Biochemist: The target is a YpoC-like domain-containing protein from Cytobacillus: MNERLKRLQHPFFNNIQDQVGEFVPFYYERKLYQGIASEKPWEESERFIAMILKEWDQLKIRLKSAHQQRNKQEAEQLMVLGVALLVQYVYWLNEKPVSLDEQQIGDGLVHLPFNFADRLQFIMGQPALHLAFIQLIELINEVIKLDAKNRIRKKHSKQ

The starting nanobody, numbered sequentially along its chain, is: EVQLAESGGGLVEPGGSLRLSCAASGRTSSIVVMGWGRQAPGKQRELVATISSKGSPWYVDSVKGRFTISRDNAKNTVYLQMNSLKPEDTAVYYCNAFTLIGGNGLRSSWGQGTQVTVSS

Structural biologist: Every structure and binding effect here is predicted, and none is measured.

Biochemist: The first step is I51->L, in the binder's CDR2. What happens?

Structural biologist: Predicted affinity is essentially unchanged. Either side chain only grazes target Q126, and although binder S52 now meets target L129, the parent sequence stays.

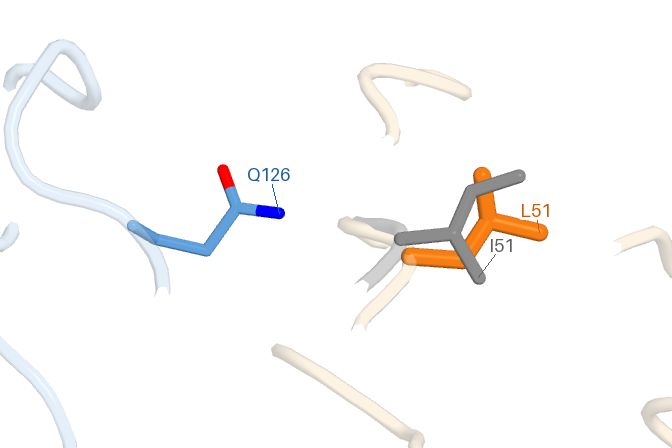
I51->L beside target Q126, with the old side chain gray, the new one orange and target residues blue. These views use one predicted model apiece and draw its polar contacts as dashes; the description keeps to bonds found in a majority of the models.

Biochemist: What about its neighbor, S52->D?

Structural biologist: Predicted affinity is lower. Serine brushes target Q126 and L129, whereas aspartate rests against L129, perhaps an uncomfortable place for a charge.

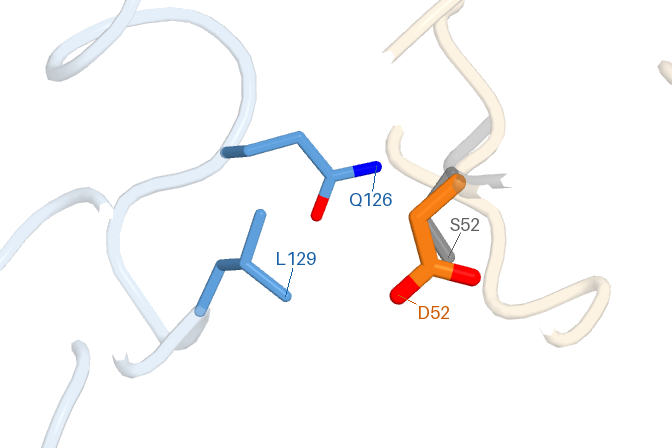
S52->D with target Q126 and L129.

Biochemist: And R107->E, reversing a charge in CDR3?

Structural biologist: Predicted affinity is higher, so this becomes the parent sequence. Arginine skims target N115 and D118, and glutamate has no lasting partner. The benefit may be indirect: binder F98 now reaches target D118, and binder N104 hydrogen-bonds to target Q135 and E138.

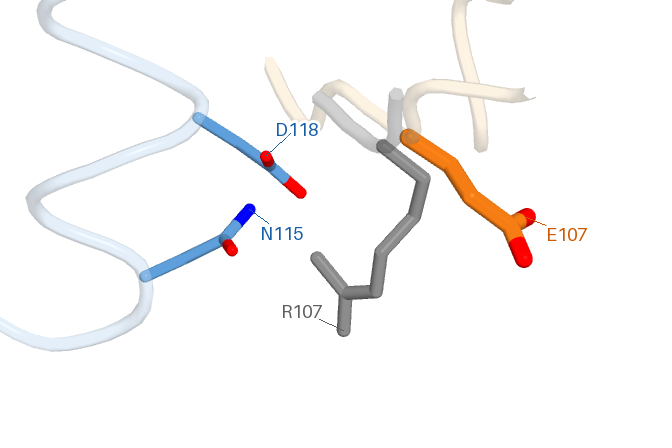
R107->E with target N115 and D118.

Biochemist: How does G105->Y fare in the same loop?

Structural biologist: It gives lower predicted affinity. Tyrosine meets target F114 where glycine made no stable contact, and binder L106 gains target R119. Those additions don't explain the decline; possibly the loop needs glycine's flexibility.

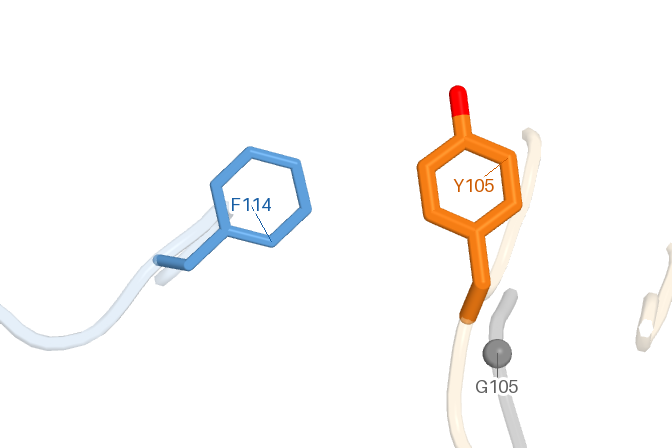
G105->Y with target F114.

Biochemist: Next is S108->M, also in CDR3.

Structural biologist: Predicted affinity is lower. Methionine reaches target Q121 and bonds to target D118 through its backbone, but lacks serine's hydroxyl for that purpose. Binder F98 also loses D118, suggesting crowding.

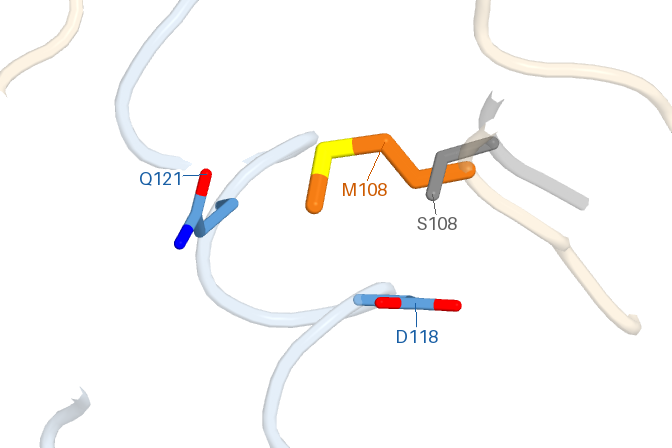
S108->M with target D118 and Q121.

Biochemist: What about F98->T/S108->A?

Structural biologist: The pair has lower predicted affinity. The CDR3 phenylalanine covers target D118, Q121 and F122, while threonine retains only F122. Alanine holds D118 with a backbone hydrogen bond. Losing the ring may matter, but neither change is isolated.

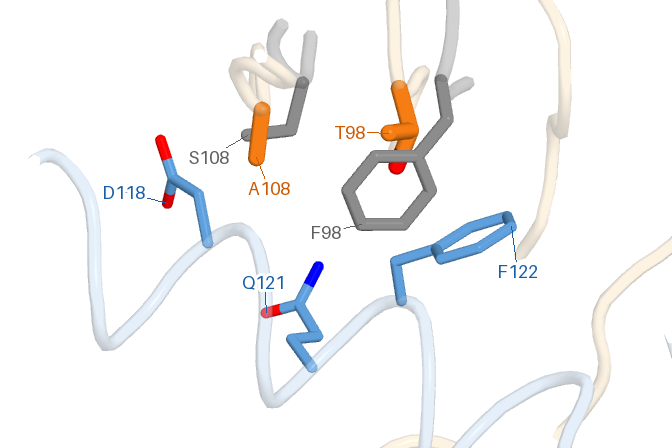
F98->T/S108->A with target D118, Q121 and F122.

Biochemist: Back in CDR2, what does T50->Y do?

Structural biologist: Predicted affinity is much lower, with no reliable binding arrangement. Threonine nestles against target G125, hydrogen-bonding to its backbone and to target Q126. A large ring probably cannot fit such a close approach.

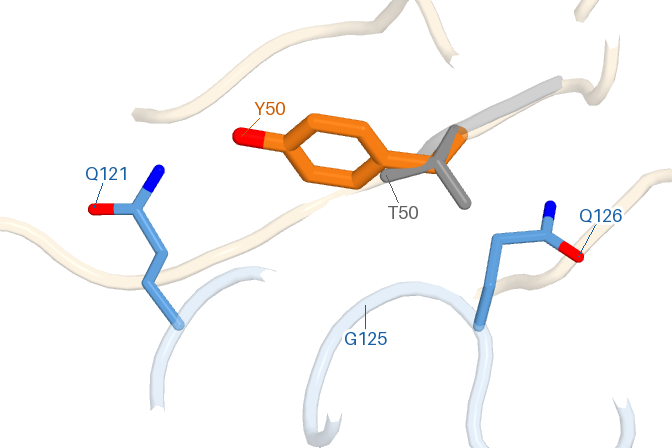
T50->Y laid onto the earlier design's pose, with target Q121, G125 and Q126.

Biochemist: And S52->R/W58->E, both in CDR2?

Structural biologist: Predicted affinity is lower, and the binder docks differently. Previously, serine grazed target Q126 and tryptophan lay against G125. Now arginine touches target F23 and forms a salt bridge with E55, while glutamate hydrogen-bonds to target Y28 but sits near the similarly charged E39. Neither change can be blamed alone.

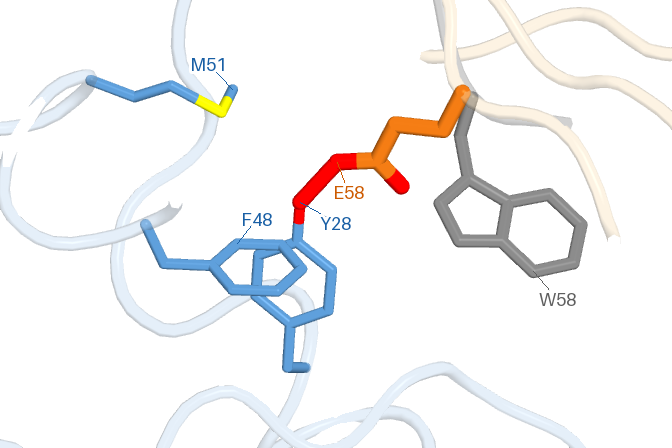
W58->E with target Y28, F48 and M51, the old binder laid onto the new pose.

Biochemist: What does T50->I give?

Structural biologist: Much lower predicted affinity, and no dependable placement. Isoleucine is branched like threonine but bigger and without a hydroxyl, suggesting that target G125 and Q126 need a small hydrogen-bonding partner.

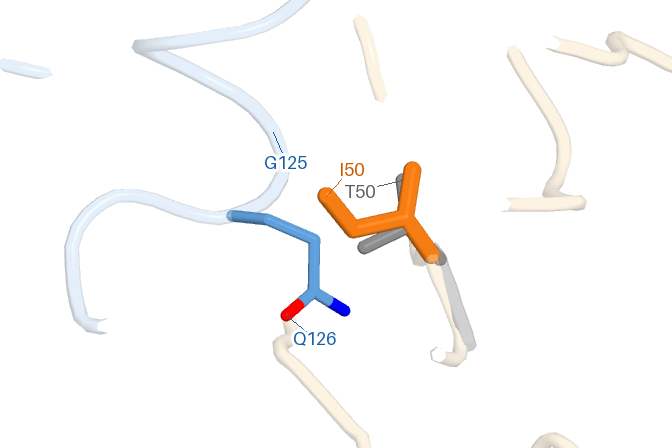
T50->I laid onto the earlier design's pose, with target G125 and Q126.

Biochemist: How about V33->I/S52->A, across CDR1 and CDR2?

Structural biologist: Predicted affinity is far lower. Position 33 still touches target F122 and Q126, and position 52 still skims Q126. Binder F98 loses target D118, while binder S108 gains a backbone bond to it. Such small shifts don't explain so large a drop.

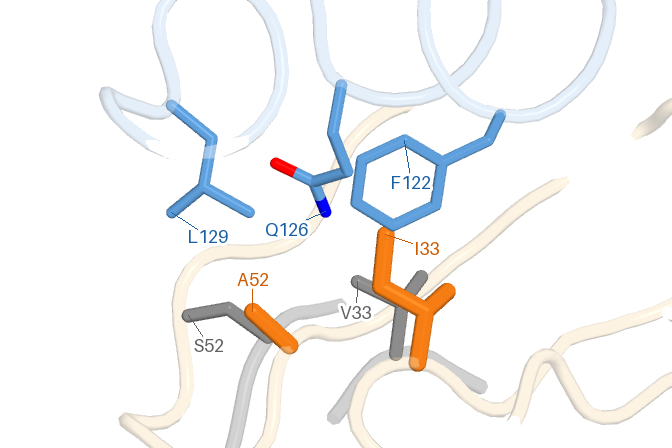
V33->I/S52->A with target F122, Q126 and L129.

Biochemist: Next comes L106->T in CDR3.

Structural biologist: Predicted affinity is much lower, and the binder's position becomes uncertain. Leucine lies against target F122 and Q135, its backbone bonded to target N115. Threonine is probably too short and polar to supply that hydrophobic contact.

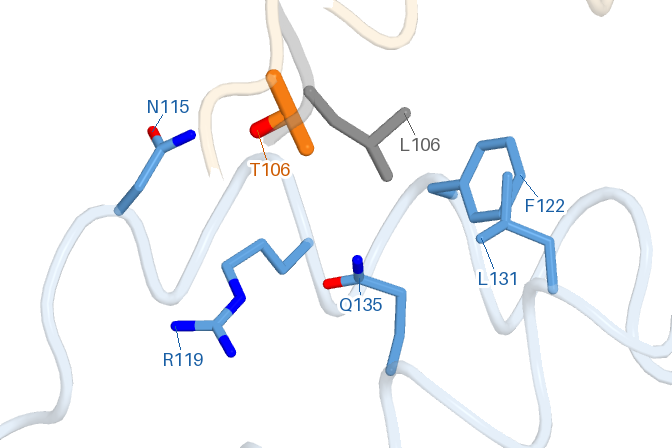
L106->T laid onto the earlier design's pose, with target N115, R119, F122, L131 and Q135.

Biochemist: And W58->R?

Structural biologist: Predicted affinity is higher, and the change joins the parent sequence. Tryptophan simply leans on target G125. Arginine forms a salt bridge with target E76, hydrogen-bonds to the M124 backbone and lies along P127. Its long, positively charged side chain seems well matched to these partners.

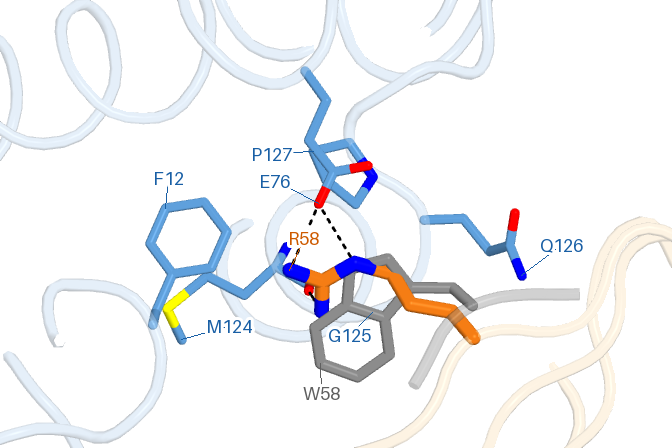
W58->R with target F12, E76, M124, G125, Q126 and P127.

Biochemist: What happens with T50->H/F98->I?

Structural biologist: Predicted affinity is far lower, with no trustworthy docking. The pair replaces both the threonine bonded to target G125 and Q126 and the ring covering target D118, Q121 and F122. Either loss could be responsible.

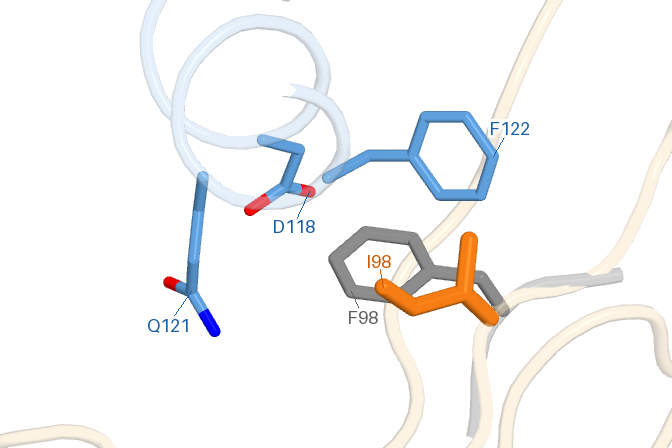
F98->I laid onto the earlier design's pose, with target D118, Q121 and F122.

Biochemist: And S30->G/L106->I, in CDR1 and CDR3?

Structural biologist: Together they give higher predicted affinity and become the parent sequence. Position 30 has no regular target partner either way. Isoleucine keeps target N115 and F122, trading Q135 for D118 and R119. Binder N104 and S108 gain backbone bonds to R119 and D118 respectively, and binder R58 meets target Q126, though binder F98 loses D118 and N104 loses target I134. CDR3 may sit better, but the credit cannot be divided.

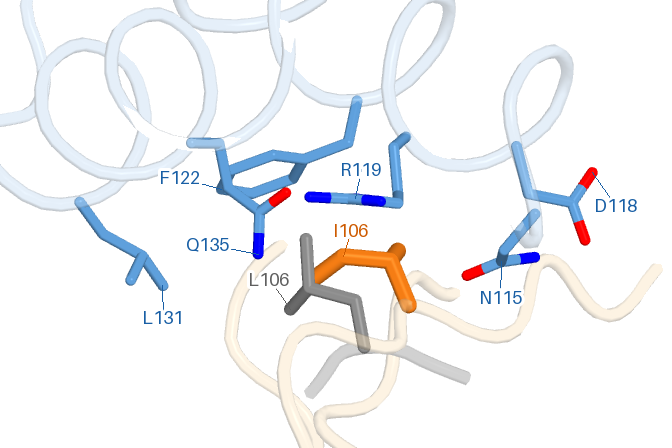
L106->I with target N115, D118, R119, F122, L131 and Q135.

Biochemist: What about I51->V?

Structural biologist: Predicted affinity is about the same, so the parent sequence stands. Valine, like isoleucine and leucine, just brushes target Q126, which may explain the tolerance.

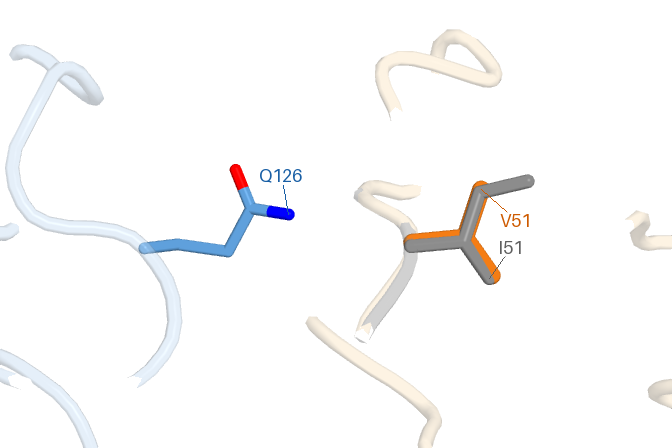
I51->V with target Q126.

Biochemist: How does V33->M/I106->R do?

Structural biologist: Predicted affinity is much lower, and no convincing complex emerges. Both original residues touch target F122. Methionine might crowd it, or arginine might be repelled by target R119; the pair cannot tell us which.

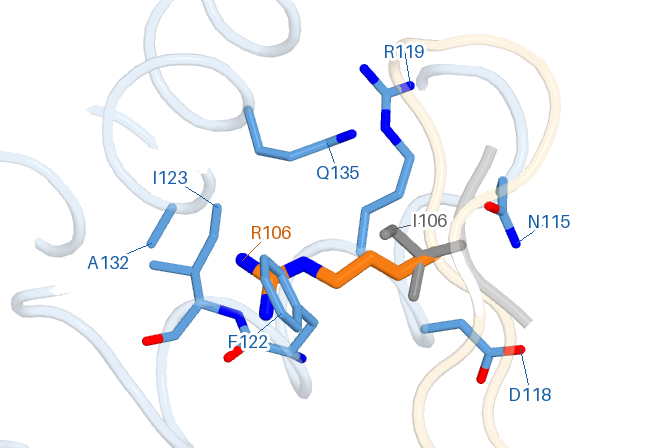
I106->R laid onto the earlier design's pose, with target N115, D118, R119, F122, I123, A132 and Q135.

Biochemist: And S56->D/I106->V?

Structural biologist: The result is lower predicted affinity. In CDR2, aspartate turns serine's hydrogen bond with target K72 into a salt bridge and keeps the backbone bond to Q126. Valine retains target N115 and F122 but exchanges D118 and R119 for Q135, and binder N104 loses R119 too. A looser CDR3 could outweigh the salt bridge, though neither change is isolated.

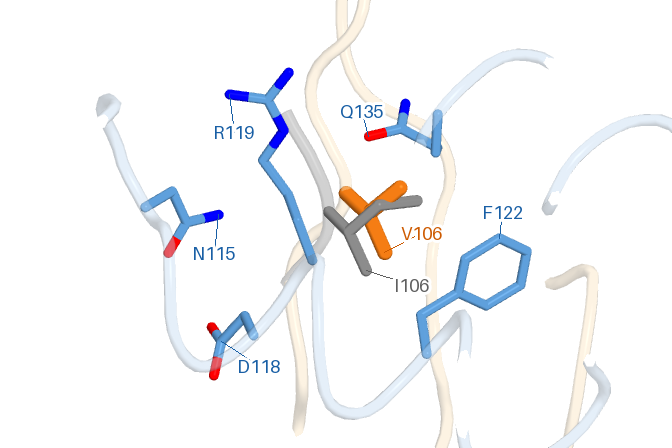
I106->V with target N115, D118, R119, F122 and Q135.

Biochemist: What does S108->W do?

Structural biologist: Predicted affinity is far lower. Tryptophan keeps the contact and backbone bond with target D118 and adds Q121, so lost contacts aren't the explanation. As with methionine, bulk may be the problem.

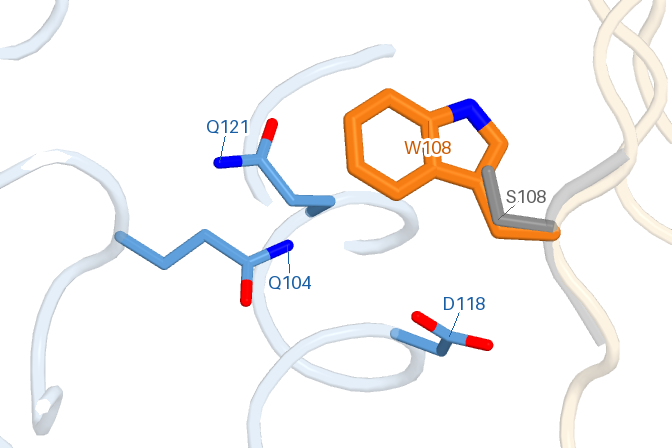
S108->W with target Q104, D118 and Q121.

Biochemist: Which design is best overall?

Structural biologist: The one carrying S30->G/W58->R/L106->I/R107->E, with a confidently modelled interface and much higher predicted affinity than the start: EVQLAESGGGLVEPGGSLRLSCAASGRTSGIVVMGWGRQAPGKQRELVATISSKGSPRYVDSVKGRFTISRDNAKNTVYLQMNSLKPEDTAVYYCNAFTLIGGNGIESSWGQGTQVTVSS

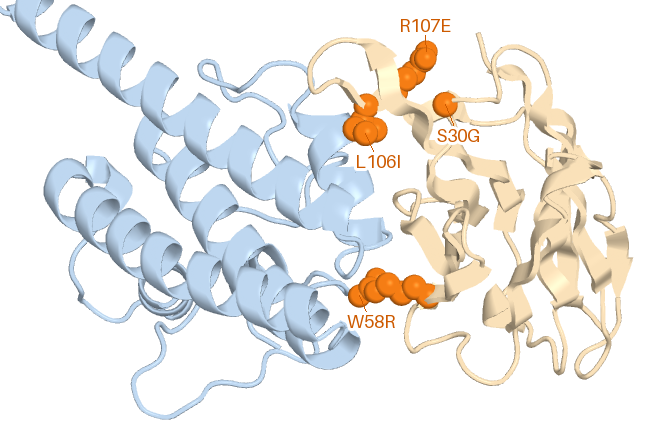
The whole final complex, target pale blue and binder pale orange, with side chains that differ from the start as orange spheres.

Biochemist: So what does this target want from a binder?

Structural biologist: The predictions favor hydrophobic side chains around target F122: binder V32, V33, F98 and isoleucine or leucine at 106, with L100 against target L131. Beside that patch they favor small, polar T50 at target G125 and Q126, and positively charged R58 reaching target E76.

CDR3 is held by backbone bonds from binder N104, I106 and S108 to target R119 and Q135, N115 and D118 respectively. Binder S56 bonds to target K72, while framework Q44 and D61 bond to the target's D101 and E102 backbone and to N15, respectively. Glutamate is preferred to arginine at binder 107, and 51 tolerates similar aliphatic residues.

The predictions argue against replacing binder T50 or G105, putting aspartate at 52, making 106 small and polar, or enlarging 108, even when a bigger side chain adds contacts.